User: A helical leucine, flanked by aromatic residues, sits in the middle of this site on a bacterial AAA domain-containing protein. The binder is a nanobody, numbered sequentially along its chain.

Target: MKRKIYKELIKWKRESAGHTAILIDGARRVGKSYIAEEFAKKEYRSYILIDFNRVNEEIKDLFTNYLQDLDMLFLYLANFYNVKLYERETLLIFDEVQLCPKARAAIKYLVADGRYDYLETGSLMSIKKNVEDIVIPSEERHLKMYPLDFEEFLWALGNETLMEFIKNVFRIRKLWGRHYIGKRWIISGSILS

Starting nanobody: EVQLVESGGGVVQPGRSLRLSCAASGFTFKDYFMHWVRQAPGKGLEWIGNIFPGGFTMYNPSLKSLVTISRDDSTNTLYLQMNSLRAEDTAIYYCARLLSIADRKLVSFTIDYWGKGTLVTVSS

A model of the two together, with the target as the first chain:
């Protein structure tokens, strides 16, 4: 029970086998993105996190312009994030998906294509207000997350103490902060690696 | 043999514009993704942007408002238009060819050929 949210993600990955997306539904700042990214790192060969709070308009436009050519859509995403993509071994995370209605609407086509797994974060209330297309239940699984569920996850991950939680959060946040201040693209400019 | 030859570099004043060219030969230029990359003195490589077959472009967000990439497949030439140049734009500018694989099994890419570069100096 303390690891409910992570156990549910593992169960979804195994049972869905690419036939559904999963939505982590919850308020802001309940740790949705952190849990999603930890799950991706541990369970997939590669992953992309698309943060729709900070994404370029070019990335948003991919979901308008390339739904009829998914090979090109995925090549564009892979190039931008400097990530190789592997069939059934890659997770695409759509963080705060309500902020890009076209990306939300694309999920049903991406799931039908079947080559990757898809995880969304957001609020189901905000998604329904901001997206015209309806993703039917057979295409998407919903997982509600509360602040206590995130705390339970951190205790299971760290096993014992608040100090381990604090160290992990600060270490991860410092790493990602440095990577987002343009340095990722400087390194990715040598797409050679 | 594949060759990429950049030109159009030189000394320019801040606030001016400059257009760089990259002449490509030895391959079917129209079928390849092409990149612009720069390296300021004492710095690492900085990706500027790319252009796909058919003309779609993506840019480094920090440079997007300052640069435009285009291609002319009839003359096998890649272009970089730079506007409102600043001292920090002083760098060696390279064009590069991307080799990519994009199918169900794998999406992967690598730069397999680089130009020699052209130096742009923005003096203030």
């Amino acid at each position: 029970m303390k690891r409910k949210i992570y156990k549910e993600l593992i169960k979804w990955k195994r049972e869905s086998a690419g036939h559904t997306a999963i939505l982590i539904d919850g308020a802001r700042r309940v740790g949705k993105s952190y849990i999603a990214e930890e799950f991706a790192k541990k369970e997939y060969r590669s992953y992309i996190l698309i943060d729709f709070n900070r994404v370029n308009e070019e990335i948003k436009d991919l979901f308008t312009n390339y739904l009829q050519d998914l090979d090109m859509l995925f090549l564009y995403l892979a190039n931008f994030y400097n990530v190789k993509l592997y069939e059934r071994e890659t997770l695409l995370i759509f963080d705060e998906v309500q902020l890009c209605p076209k990306a939300r609407a694309a999920i049903k086509y991406l799931v039908a294509d079947g080559r990757y797994d898809y995880l969304e974060t957001g609020s189901l209330m905000s998604i329904k207000k901001n997206v015209e297309d309806i993703v039917i239940p057979s295409e998407e699984r919903h997982l509600k997350m509360y602040p206590l569920d995130f705390e339970e996850f951190l205790w299971a991950l760290g096993n014992e103490t608040l100090m381990e939680f604090i160290k992990n959060v600060f270490r991860i946040r410092k790493l990602w902060g440095r990577h987002y201040i343009g340095k990722r693209w400087i390194i990715s400019g040598s797409i050679l690696s | 043999e594949v060759q990429l030859v950049e030109s159009g570099g030189g000394v320019v004043q801040p606030g001016r514009s400059l257009r760089l060219s990259c002449a490509a030969s030895g391959f079917t230029f129209k079928d390849y993704f092409m990149h612009w990359v720069r390296q300021a003195p004492g710095k690492g490589l900085e990706w500027i942007g790319n252009i796909f077959p058919g003309g779609f472009t993506m840019y480094n967000p920090s440079l997007k408002s300052l640069v435009t990439i285009s291609r002319d497949d009839s003359t096998n030439t890649l272009y970089l238009q730079m506007n409102s140049l600043r001292a920090e734009d002083t760098a060696i500018y390279y064009c590069a060819r991307l080799l990519s694989i994009a199918d169900r099994k794998l999406v992967s890419f690598t730069i397999d050929y680089w130009g020699k570069g052209t130096l742009v100096t923005v003096s203030s």

How should I read the comparisons between variants?

Expert: Every structure and binding effect here is computed rather than measured, however believable it looks. Each variant makes replacements in the current lead, the best nanobody so far, and is compared with it.

User: What does F56→V in CDR2 do?

Expert: Predicted binding stays about the same, so F56 remains. The ring rests against target Y66 and Y76, while valine finds no lasting partner, suggesting those contacts add little in this pose.

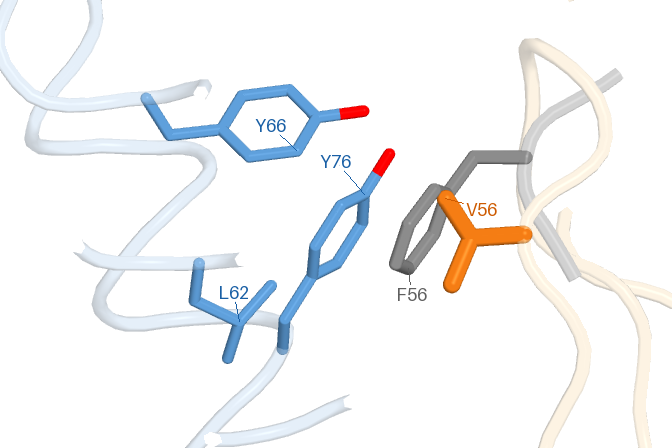
F56→V is shown near target L62, Y66 and Y76, with the old side chain gray, the new one orange and target residues blue. The close-ups each come from a single predicted structure, whose polar contacts are dashed; the text goes by what most predictions agree on, which may be fewer bonds.

User: And K105→R in CDR3?

Expert: The modelled interaction gets stronger, making this the current lead. Either residue forms a backbone-to-backbone hydrogen bond with target E87. The pose shifts, but that unchanged contact doesn't explain the gain.

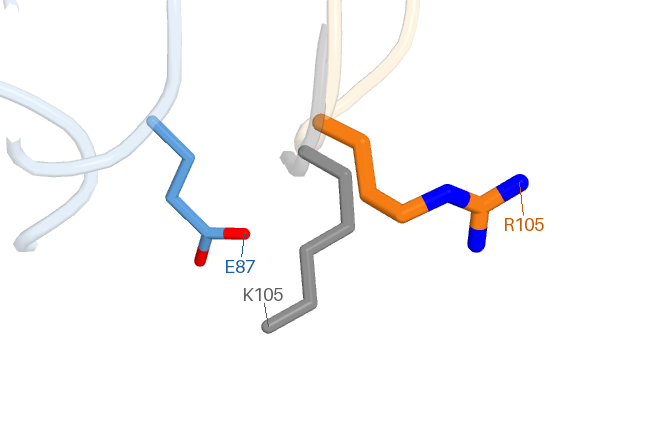
K105→R is shown beside target E87.

User: What about M58→R in CDR2?

Expert: This variant is predicted to bind more tightly and becomes the current lead. Like methionine, arginine lies against target F80, but it also hydrogen-bonds to the backbone of N79 and F80. A polar tip probably suits those carbonyls.

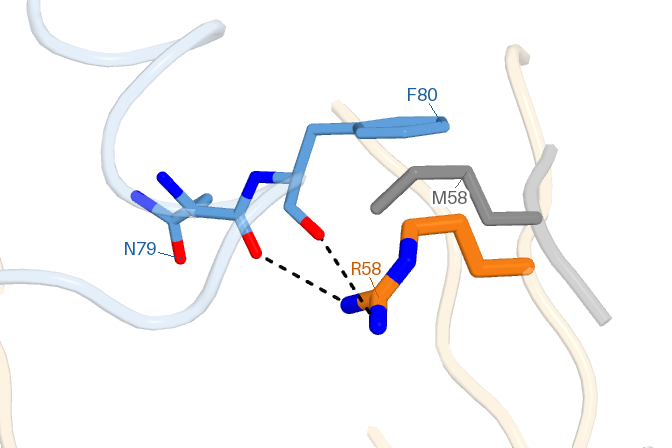
M58→R is shown with target N79 and F80.

User: How does R104→N in CDR3 fare?

Expert: It is predicted to weaken binding greatly. Arginine forms salt bridges with target E87 and D113 and hydrogen-bonds to the D113 backbone, despite the target's positive R115 nearby. Short, neutral asparagine presumably cannot span these acids, though the variant has no reliable pose to inspect.

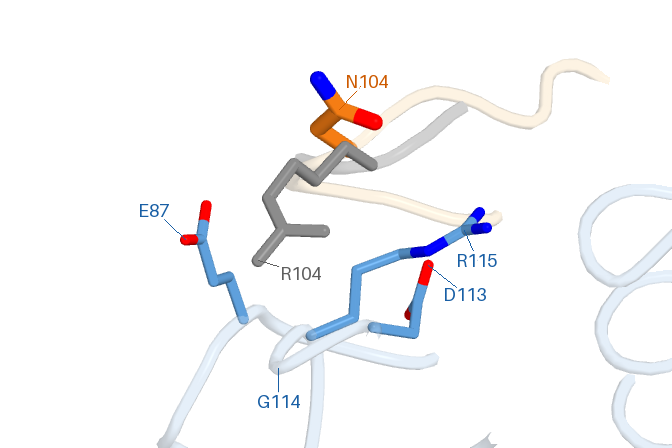
R104→N is shown with target E87, D113, G114 and R115.

User: What happens with F33→I/S108→Q, in CDR1 and CDR3?

Expert: The modelled interaction gets much weaker. F33 nestles against target L75, Y76 and N79, whereas isoleucine holds no consistent contact. Position 108 still touches target K84, but the pose shifts and binder F109 leaves target V83. Losing the ring is a plausible cause, although neither replacement is tested alone.

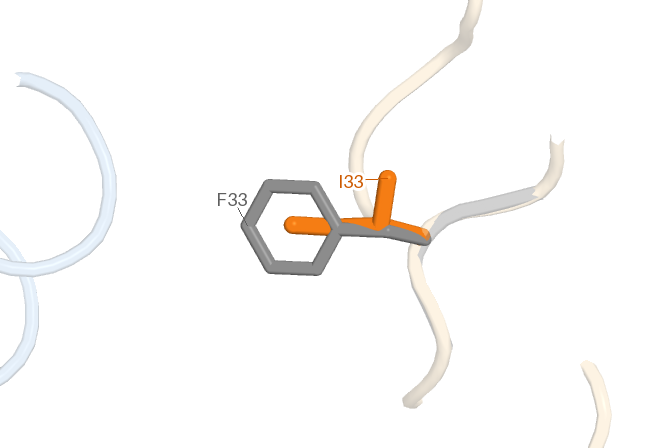
F33→I is shown with the old binder laid onto the new pose.

User: And V107→D in CDR3?

Expert: This variant is predicted to bind far more weakly. Valine sits among target F74, L75 and L85 and pairs with the L85 backbone. Aspartate instead touches target Y86 in a shifted pose, where binder L106 takes over the backbone pairing and binder S100 and A102 lose target L75. That hydrophobic patch probably disfavors a buried charge.

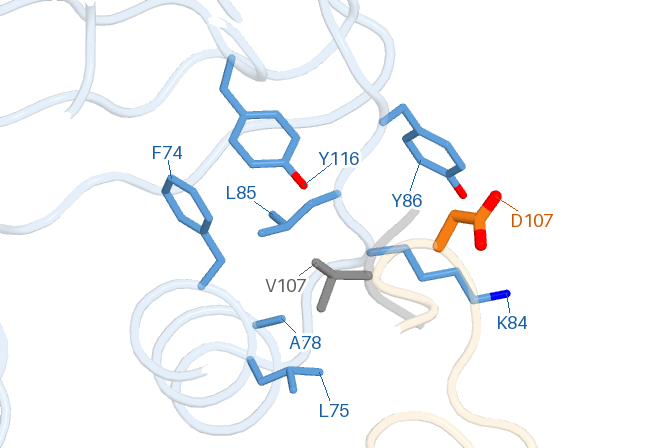
V107→D is shown with target residues including F74, L75, L85 and Y86.

User: What does F109→L in CDR3 change?

Expert: It is predicted to weaken binding sharply. Phenylalanine covers target A78, N79, N82 and V83. Leucine keeps A78 and N79 and adds L75, but misses the loop residues, so reach may matter. A new hydrogen bond from binder N50 to target N79 doesn't compensate.

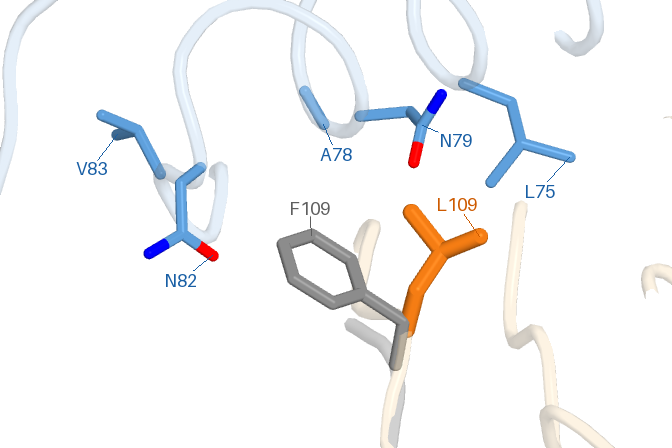
F109→L is shown with target L75, A78, N79, N82 and V83.

User: How about R58→L/L98→F, in CDR2 and CDR3?

Expert: The modelled interaction gets far weaker, with no trustworthy pose. Leucine cannot supply arginine's hydrogen bonds, and phenylalanine adds bulk where L98 only grazes target N79. Either replacement could be responsible.

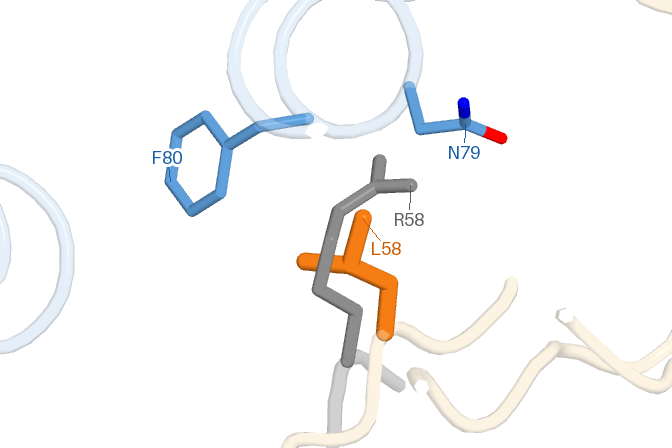
R58→L is shown with target N79 and F80.

User: And R58→W?

Expert: Much weaker binding is predicted. Tryptophan still meets target F80 but loses the hydrogen bonds to the target backbone, while binder N50 gains one to target N79. The rigid, bulky ring may fit poorly.

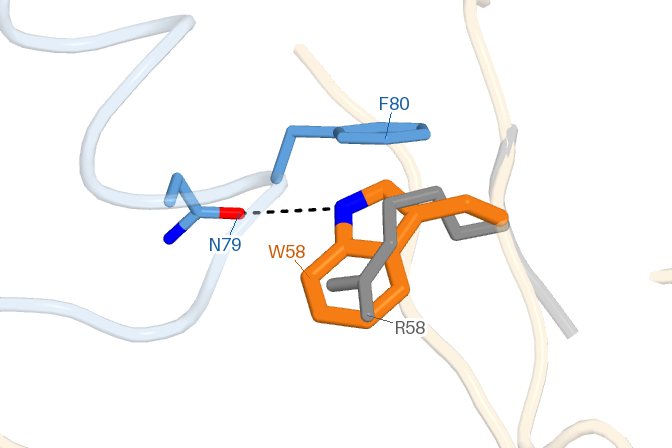
R58→W is shown beside target N79 and F80.

User: What about R58→T?

Expert: The modelled interaction is essentially unchanged, and R58 stays. Threonine also keeps target F80 while losing those backbone bonds, so their loss alone cannot explain tryptophan's result. Polarity without a bulky ring may be what suits this spot.

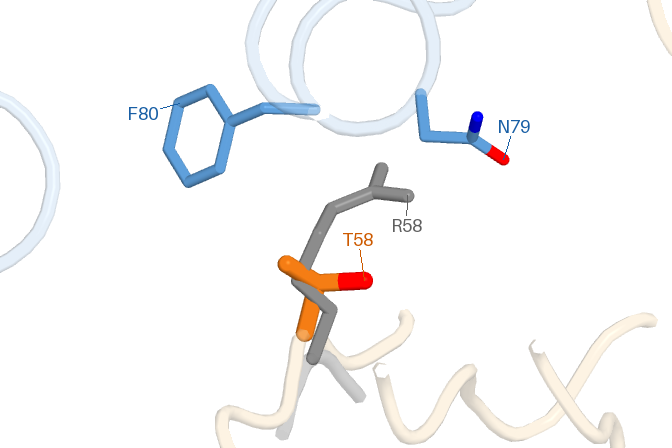
R58→T is shown near target N79 and F80.

User: What comes of R104→Y/R105→H in CDR3?

Expert: The pair is predicted to weaken binding greatly, and no dependable pose emerges. Tyrosine cannot form the salt bridges to target E87 and D113, which echoes R104→N. Position 105 binds through its backbone in the current lead, but histidine may also contribute to the loss.

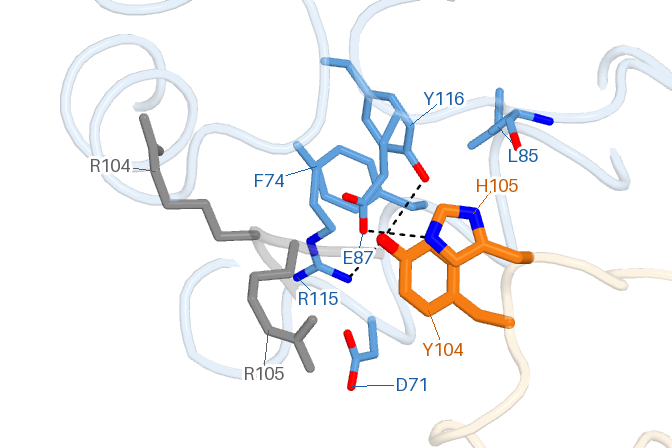
R104→Y/R105→H is shown near target residues including E87, R115 and Y116, with the old binder laid onto the new pose.

User: And F56→K in CDR2?

Expert: This variant is predicted to bind much more weakly. In the current lead, F56 lies against target E58 and F80, different partners from those at the start. Lysine might seem suited to that glutamate, but its pose is too uncertain to explain the result.

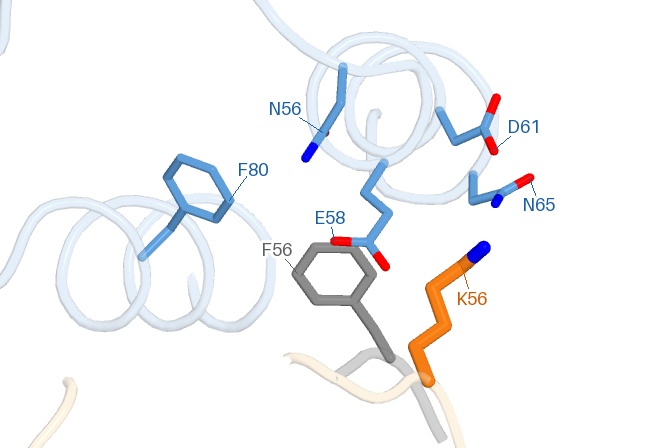
F56→K is shown with target N56, E58, D61, N65 and F80.

User: How does S108→I in CDR3 compare?

Expert: The modelled interaction gets weaker. Both residues touch target K84, but binder L106 loses target Y86 and binder V107 loses target F74. The larger, branched side chain may unsettle its neighbors.

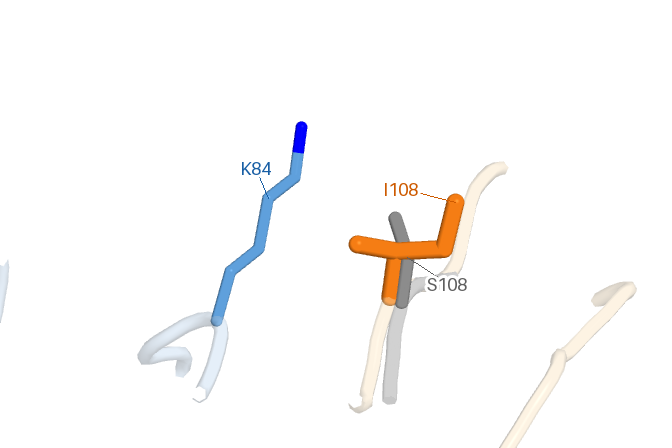
S108→I is shown beside target K84, with the old binder laid onto the new pose.

User: What about F109→Q?

Expert: It is predicted to weaken binding. Glutamine touches target L75 and hydrogen-bonds to the side chain and backbone of N79, but gives up A78, N82 and V83. Binder R58 also loses its bond to the target F80 backbone. Glutamine's polar contacts may explain why it costs less than leucine.

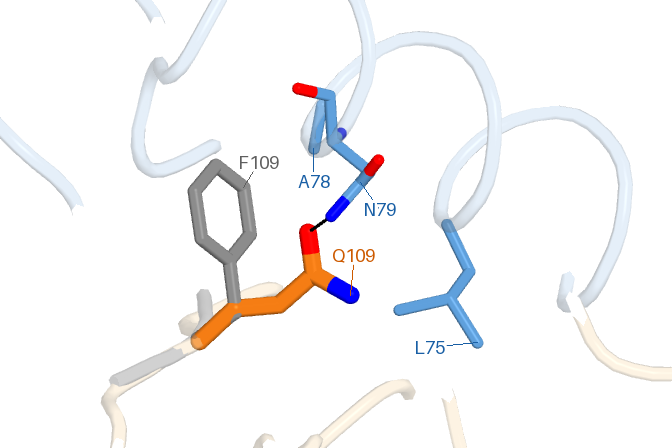
F109→Q is shown with target L75, A78 and N79, with the old binder laid onto the new pose.

User: And L98→Q/R105→K in CDR3?

Expert: Together they are predicted to strengthen binding, and both are kept. Glutamine hydrogen-bonds to target N79, which leucine scarcely reaches. Lysine preserves the backbone bond to target E87, while binder R104 loses its packing against E87 but keeps the salt bridge. The new hydrogen bond plausibly helps, though no variant isolates it.

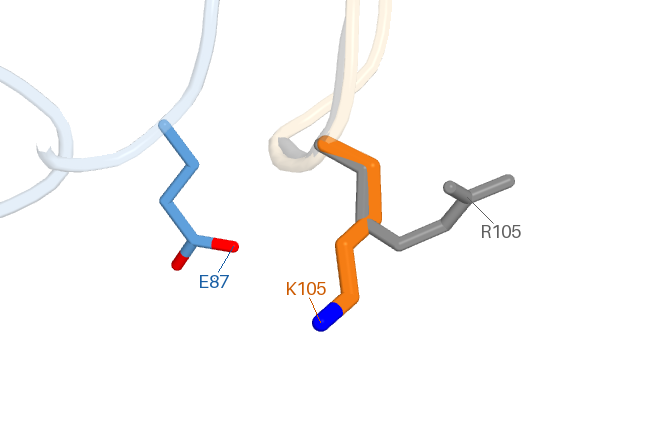
R105→K is shown beside target E87.

User: Which design ranks highest overall?

Expert: That last variant, which is predicted to bind far more tightly than the start. With position 105 back to lysine, its net replacements are M58→R/L98→Q.

Final nanobody: EVQLVESGGGVVQPGRSLRLSCAASGFTFKDYFMHWVRQAPGKGLEWIGNIFPGGFTRYNPSLKSLVTISRDDSTNTLYLQMNSLRAEDTAIYYCARQLSIADRKLVSFTIDYWGKGTLVTVSS

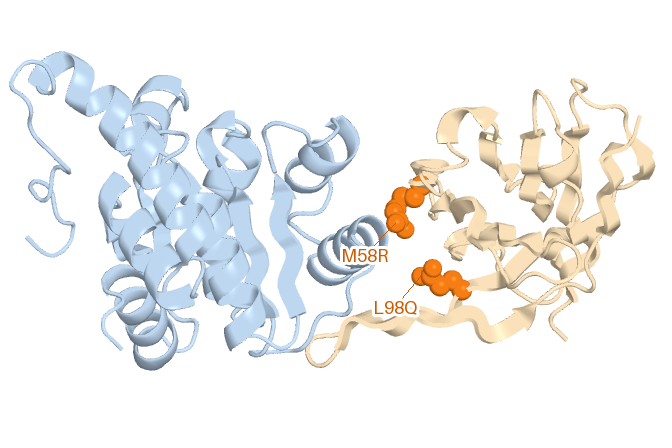
The final complex shows the target in pale blue and the binder in pale orange, with side chains that differ from the start as orange spheres.

User: So what does this target want from a binder?

Expert: The predictions favor hydrophobic cover for the target helix around L75, with aromatic rings at binder positions 33 and 109 and a compact nonpolar residue at 107. They also favor arginine at 104 to bridge target E87 and D113, while the backbones of binder 105 and 107 pair with the target loop.

Near target N79 and F80, polar side chains do best: arginine or threonine at 58, and probably glutamine at 98. The evidence for positions 33 and 98 comes only from paired replacements.

The predictions disfavor aspartate at 107, lysine at 56, tryptophan at 58, isoleucine in place of serine at 108, and removing either the charge at 104 or the ring at 109.